Designing a minibinder against a Brachybacterium SDR family oxidoreductase

Target sequence: MRSGGVLVNVSSGAATTGAPGEYVHYAAAKAGVDALTKGLAIEVAPRGIRVIGVAPGTVDTQVHADAGEPGRPERIARMHPMGRVGRPEEIASVIAFALSADAGYVAGTTIRAAGGV

Starting binder: MRRIRVGDVEPLVFTDLDEARRFVRDFLRERGLPPERAERYTRLMRRVFSGLGEFDSAVYVAN

Co-folded model of the target and the binder:
Amino acid sequence: MRSGGVLVNVSSGAATTGAPGEYVHYAAAKAGVDALTKGLAIEVAPRGIRVIGVAPGTVDTQVHADAGEPGRPERIARMHPMGRVGRPEEIASVIAFALSADAGYVAGTTIRAAGGV
Amino acid sequence: MRRIRVGDVEPLVFTDLDEARRFVRDFLRERGLPPERAERYTRLMRRVFSGLGEFDSAVYVAN
Repeated sequence: MRSGGVLVNVSSGAATTGAPGEYVHYAAAKAGVDALTKGLAIEVAPRGIRVIGVAPGTVDTQVHADAGEPGRPERIARMHPMGRVGRPEEIASVIAFALSADAGYVAGTTIRAAGGV
Repeated sequence: MRRIRVGDVEPLVFTDLDEARRFVRDFLRERGLPPERAERYTRLMRRVFSGLGEFDSAVYVAN
């Protein structure tokens, strides 16, 4: 029988903001992801399995910037307390931490990586 | 399913929900979760994640 292991579920900052006026159904689904993360983590912790969520905020992607709204990137940046959207490598670093042994006591929670949102 | 480098780790990354469900089910069963519990969880996982679309759903698995 194998032991240990880590599951990371990608959530979203929308799970806690509600994404009003844009994607409330997306926010609901992501809140559901967070609940599943917590529930499973508790059930499997005795087996040495960690289950963690990572909730990114808005992340700068080069594929769909400004789709349908000129100036949206600047508007979104101002909505973050840190004054900018996140970079993909910043989210990847949080996921790597969650997967690593350094996060050995982190389980059943969702880490927000959303620039203060 | 793909294995990618994320920092210093190379997890399996799933963006296909059916692949993720089957892998996580087997992952949990191999670690002692009763088969009916593993099946129930992954069926519930499928329902919750299906509202997100394939593009946005990701599960990372590391040993």

Every structure and binding outcome described here comes from computational prediction, and none has been measured.

Problem 1. How does the starting binder respond to F27T+L44N?

Solution. The calculation strongly disfavors this mutant, so the start remains the running best. F27, in the binder's first helix, rests against target G5, L7 and I49, while L44, in its second helix, meets target L36. With smaller, polar residues at both positions, no reliable binding pose emerges. Lost hydrophobic contact is the likely cause, though the two effects cannot be separated.

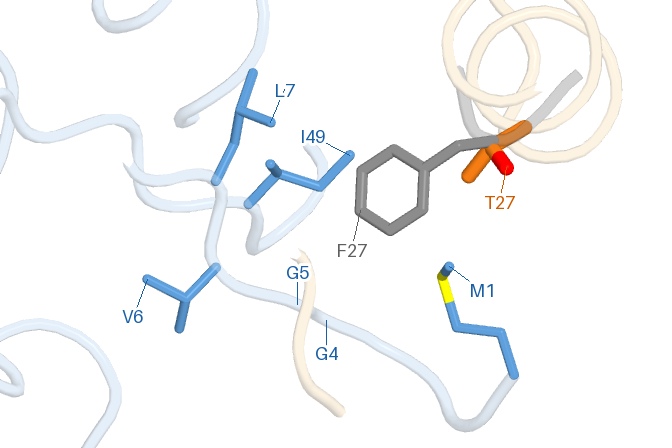
F27T near target G5, L7 and I49, with the old side chain gray, the new one orange and target residues blue. Dashes in these pictures mark polar contacts in a single prediction; the text follows the consensus of the predictions, so the two can differ.

Problem 2. What does G7R+E30L do?

Solution. Computed binding stays about the same, and neither substitution is kept. The binder's loop residue G7 only grazes target A96, and arginine finds no steady partner there. Position 30 in the first helix exchanges a faint contact with target M1 for one with R2. Both side chains appear peripheral.

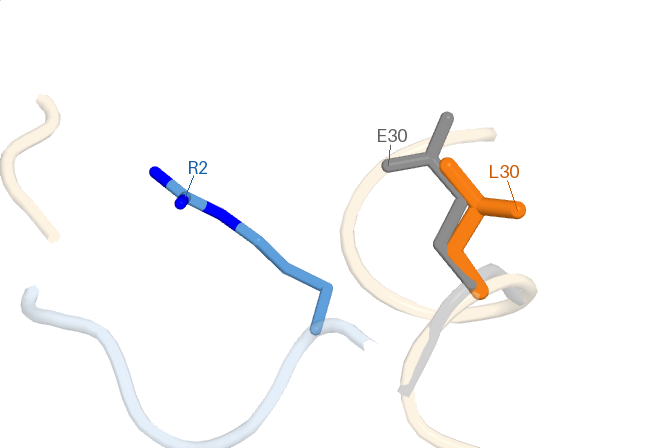
E30L beside target R2.

Problem 3. How does R31Q+L44Y compare with the running best?

Solution. Computed binding goes down, and the mutant is dropped. In the binder's first helix, Q31 keeps arginine's hydrogen bond to the target G4 backbone and its contact with I49, adding bonds to R2 and R47. Y44, however, only brushes target L36, where leucine sat snugly. The new polar contacts may not repay the looser hydrophobic fit.

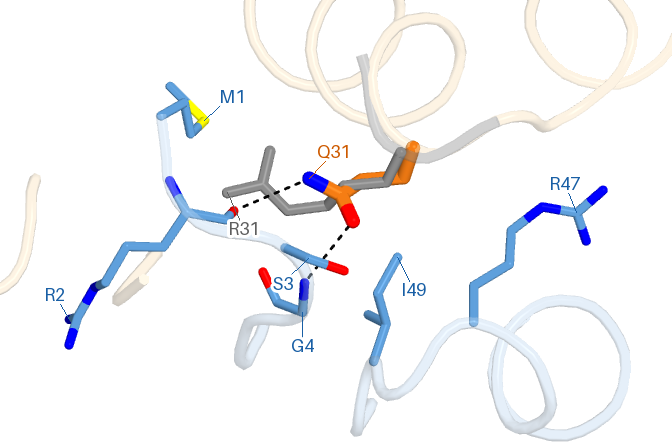
R31Q with target R2, S3, G4, R47 and I49.

Problem 4. What follows from P11A+A58H?

Solution. The calculation favors the pair, which becomes the running best. Binder H58, in the loop before the third strand, retains the backbone hydrogen bond to target V10 and also leans against that residue. A11, in the second strand, touches target L99 less than proline did. Binder V6 loses target A92, and D56 loses its hydrogen bond to target Y26. Better coverage of V10 may outweigh these losses, although neither substitution is tested alone.

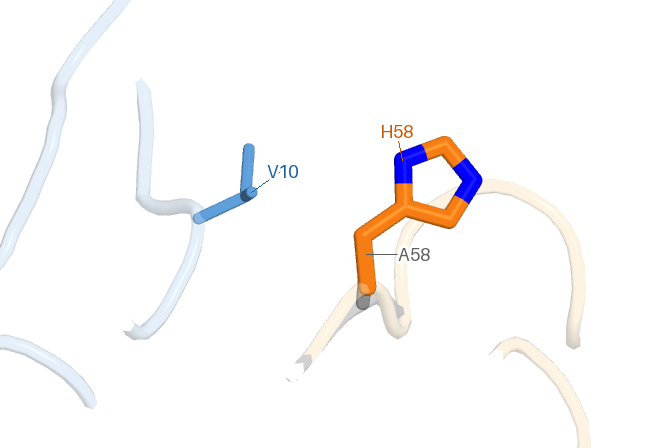
A58H next to target V10.

Problem 5. How does V13A+G51A fare?

Solution. Computed binding goes up, and both substitutions are carried forward. The contacts explain little: position 13, in the binder's second strand, has no steady partner before or after, A51 just reaches target A29, and binder F27 loses target L7. Alanine suits helices better than glycine, so A51 may steady the second helix.

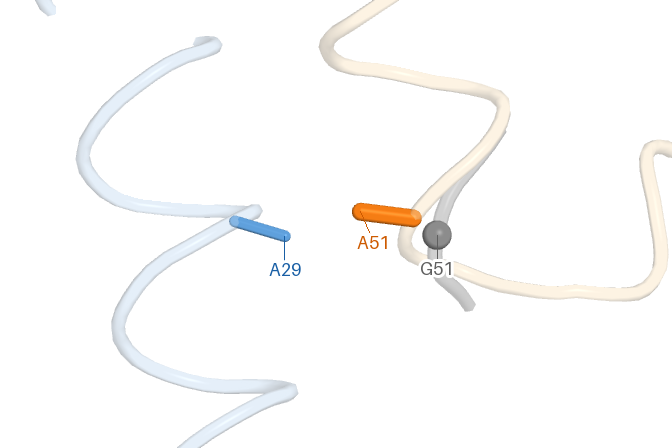
G51A beside target A29.

Problem 6. What is the effect of V48S+Y60F?

Solution. This mutant is disfavored by the calculation and set aside. In the binder's third strand, F60 reproduces tyrosine's backbone bond to target V8 and its contacts with V10, I95 and L99. V48, in the second helix, fits against target G32, V33 and L36, which serine only skims. That points to a small polar group serving this nonpolar patch poorly, though a role for the tyrosine hydroxyl is not excluded.

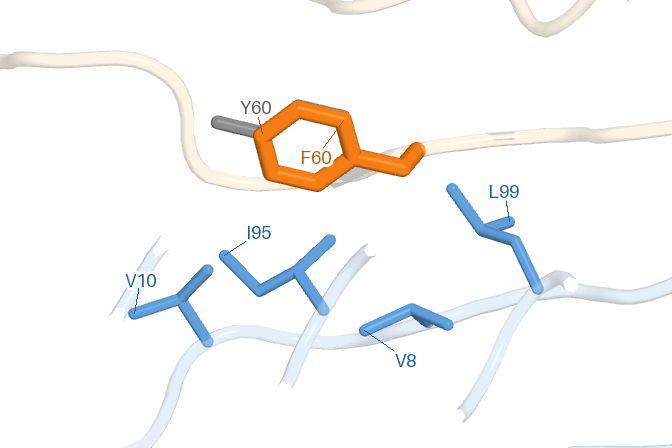
Y60F with target V8, V10, I95 and L99.

Problem 7. What happens with L28F+A51Q?

Solution. Computed binding falls, leaving the running best unchanged. F28, in the binder's first helix, extends leucine's contact with target L40 to V44 and I49, and Q51 sits more fully against target A29. The added contacts do not explain the decline. The larger side chains might crowd the helices or strain their fit.

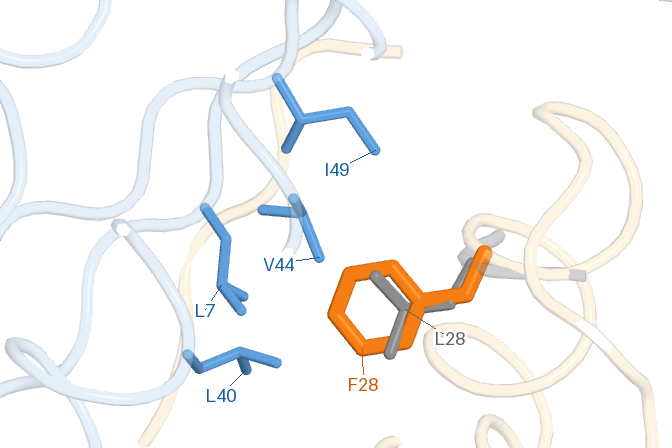
L28F among target L7, L40, V44 and I49.

Problem 8. What does the calculation make of R31Y+F49W?

Solution. It disfavors the mutant by a wide margin, and neither substitution stays. Binder R31 lies along target R2, S3 and I49 and hydrogen-bonds to the G4 backbone. Tyrosine touches G4 and I49 but lacks that bond, and binder E30 loses its backbone bond to target R2. In the second helix, W49 keeps phenylalanine's contacts with target N9 and V33 and adds L36. A weaker hold on the target's N-terminal loop is one plausible cause, and tryptophan's bulk is another.

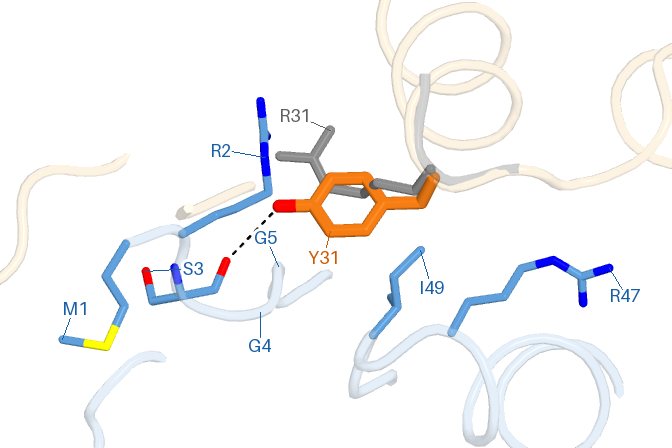
R31Y near target R2, S3, G4 and I49.

Problem 9. Where does Y41R+L52A stand against the running best?

Solution. Computed binding rises, making this the new running best. In the binder's second helix, R41 preserves tyrosine's contact with target L40 and forms a salt bridge to E43, which binder R37 gives up. Arginine suits such a spot because its hydrocarbon stem can cover a leucine while its charged tip reaches an acid. A52, in the same helix, loses target A29 but still meets Y26 and K30. Either substitution could contribute to the gain.

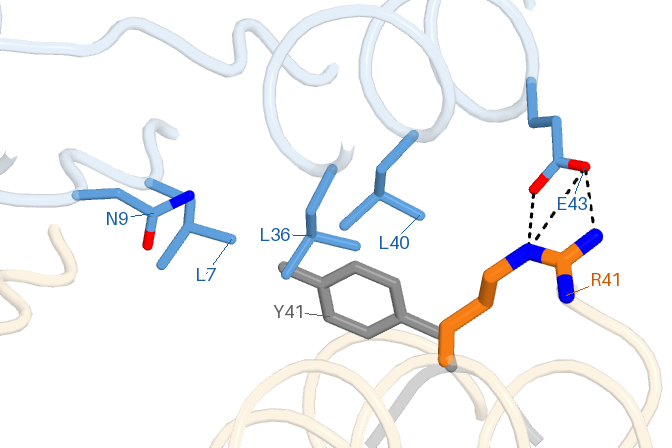
Y41R with target L36, L40 and E43.

Problem 10. What comes of L33K+R41P?

Solution. The calculation heavily disfavors it, and the mutant is discarded. No dependable pose is found. Proline cannot make R41's salt bridge to target E43 and tends to disrupt helices. Binder L33, in the loop between the helices, lies lightly against target V44 and R47, so lysine could also bring repulsion from R47.

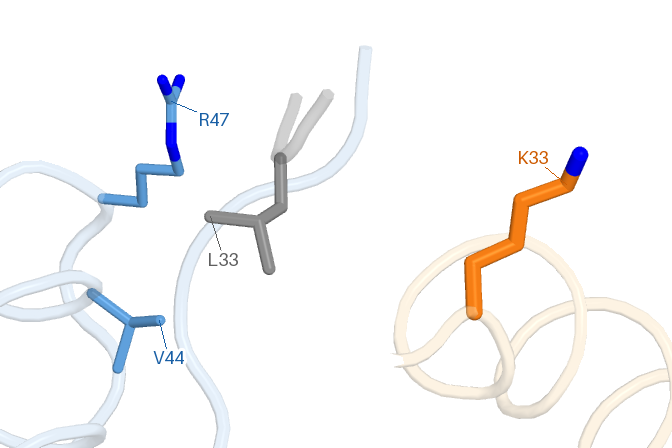
L33K overlaid on the earlier design's pose, near target V44 and R47.

Problem 11. How does L33D+A62W perform?

Solution. Computed binding goes down, so the running best stands. Binder D33 forms a salt bridge with target R47. W62, in the third strand, keeps the backbone bond to target V6 and adds contact with G5 and V6. Meanwhile binder G32 loses its hydrogen bond to R47, binder L44 loses target L36, and binder R37 and R41 come close to the like-charged R47. These side effects may cost more than the new contacts provide.

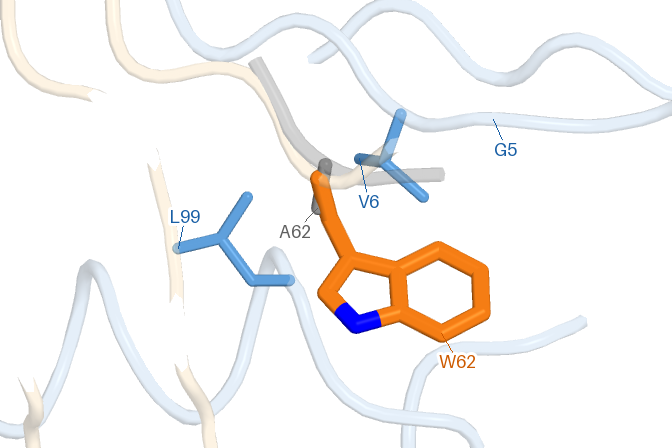
A62W with target G5, V6 and L99.

Problem 12. What is the outcome of R31Y+H58Y?

Solution. Computed binding drops sharply, and neither substitution is adopted. The mutant has no trustworthy pose. It replaces both R31, which bonds to the target G4 backbone, and H58, which lies against target V10. R31Y has now appeared in two strongly disfavored mutants, which casts suspicion on it without isolating it.

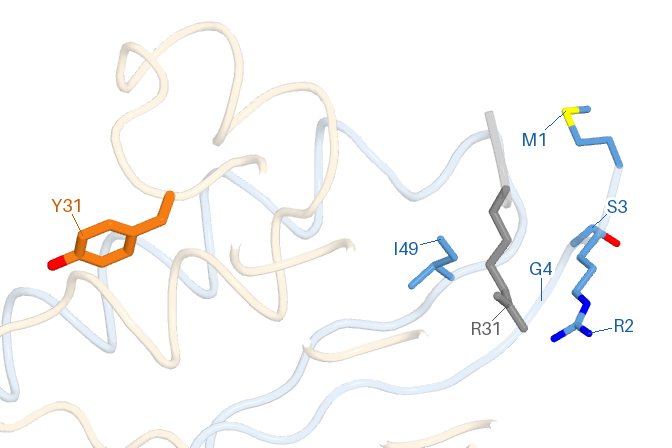
R31Y overlaid on the earlier design's pose, near target R2, S3, G4 and I49.

Problem 13. What does V59I+N63Q change?

Solution. The mutant is favored by the calculation and takes over as the running best. I59, in the binder's third strand, makes only slight contact with target L7, V8 and N9, as valine did. At the binder's C-terminus, N63 merely grazes target G5, whereas the longer Q63 hydrogen-bonds to target R2. That bond is a plausible source of the gain, though isoleucine may also help.

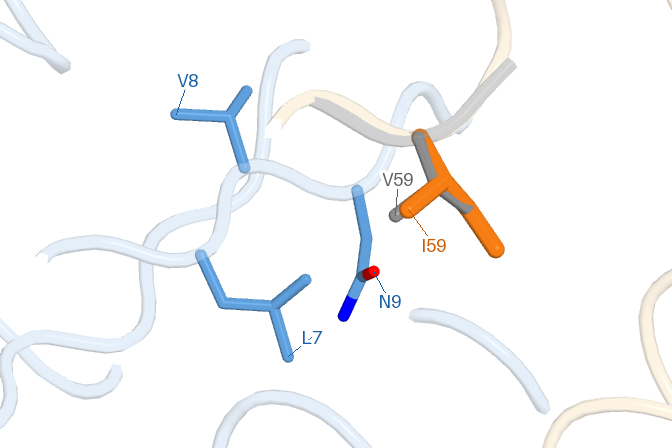
V59I alongside target L7, V8 and N9.

Problem 14. How does V6L+L28A turn out?

Solution. It is strongly disfavored by the calculation and is not retained. No convincing pose remains. Binder V6, in the first strand, touches target A96, and binder L28 touches target L40. Alanine probably leaves a gap at 28, while leucine may fit the strand less well than beta-branched valine. With phenylalanine also appearing in a disfavored mutant, position 28 may prefer a medium-sized side chain.

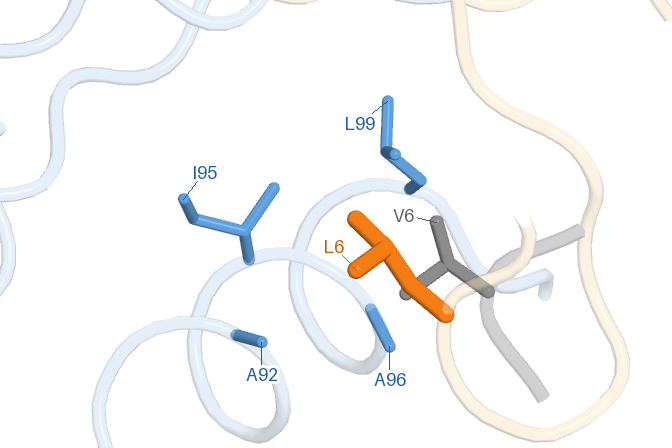
V6L near target A92, I95, A96 and L99.

Problem 15. What results from L33K+F49L?

Solution. Computed binding goes far down, and the running best is unchanged. The mutant cannot be placed on the target with confidence. Binder L33 now rests against target V44, and F49 against target N9 and V33. Lysine puts charge at a nonpolar contact, and leucine may underfill the ring's space. Aspartate at 33 also accompanied a decline, so leucine's hydrophobicity may matter more there than either charge.

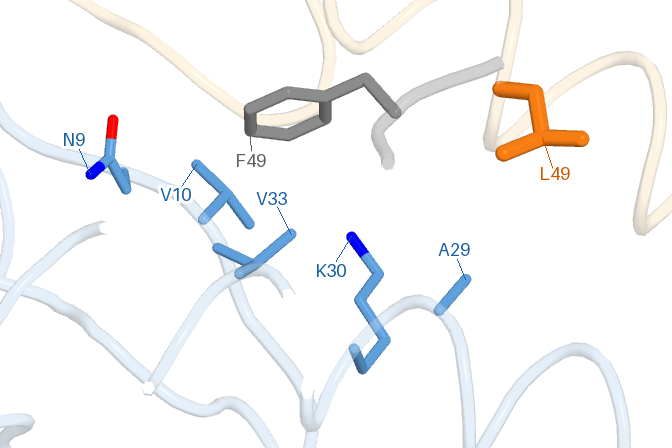
F49L near target N9, V10, A29, K30 and V33.

Problem 16. What does E30Q+G32E do to the running best?

Solution. Computed binding declines steeply, and the mutant is dropped. The pose shifts: binder E32 meets target T61, whereas glycine's backbone bonded to target R47. Binder positions 30 and 63 lose their bonds to target R2, and R31 leaves S3. Since position 30 accepted leucine earlier, G32E is the likelier cause. Glycine can adopt backbone angles that the turn after the first helix may require.

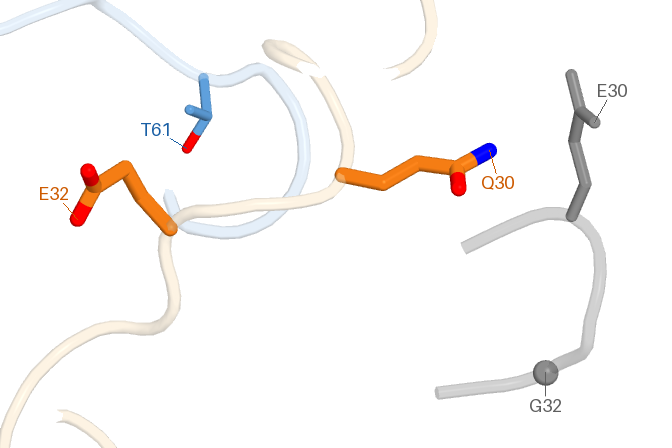
G32E and E30Q with target T61, the old binder overlaid on the new pose.

The best design overall is the mutant from Problem 13, carrying P11A+V13A+Y41R+G51A+L52A+A58H+V59I+N63Q. The calculation favors it far above the start and predicts its interface with confidence.

Final binder: MRRIRVGDVEALAFTDLDEARRFVRDFLRERGLPPERAERRTRLMRRVFSAAGEFDSHIYVAQ

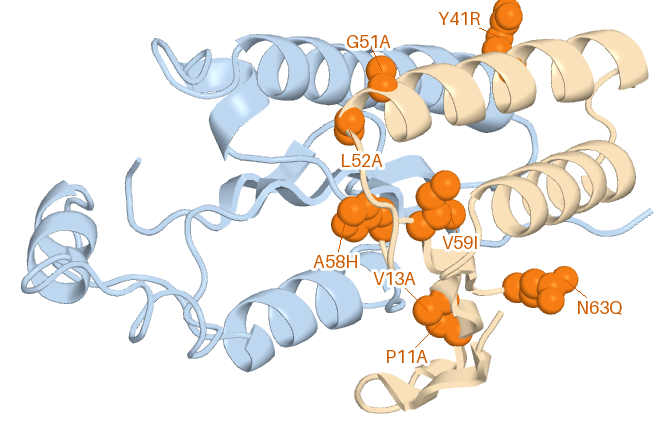
The final complex, with the target pale blue, the binder pale orange and side chains that differ from the start as orange spheres.

For this target, the predictions favor a binder that pairs a strand with the target's own and covers the neighboring nonpolar surface. Binder H58, Y60 and A62 make backbone bonds to target V10, V8 and V6, while the ring at 60 covers V10, I95 and L99. Hydrophobic side chains of the original size are preferred at binder F27, L28, L33, L44, V48 and F49, facing target I49, L40, V44, L36 and V33. Alanine serves at 51 and 52.

Around the edge, the predictions favor polar side chains with reach: binder R41 toward target E43, R31 along the target's N-terminal loop, and Q63 toward target R2. Glycine appears best kept at binder position 32.

Because substitutions came in pairs, these single-position preferences are inferences. The predictions argue against small polar residues in the hydrophobic patch, charge at 33, tyrosine at 31, proline at 41, and enlarging a side chain merely to add contacts.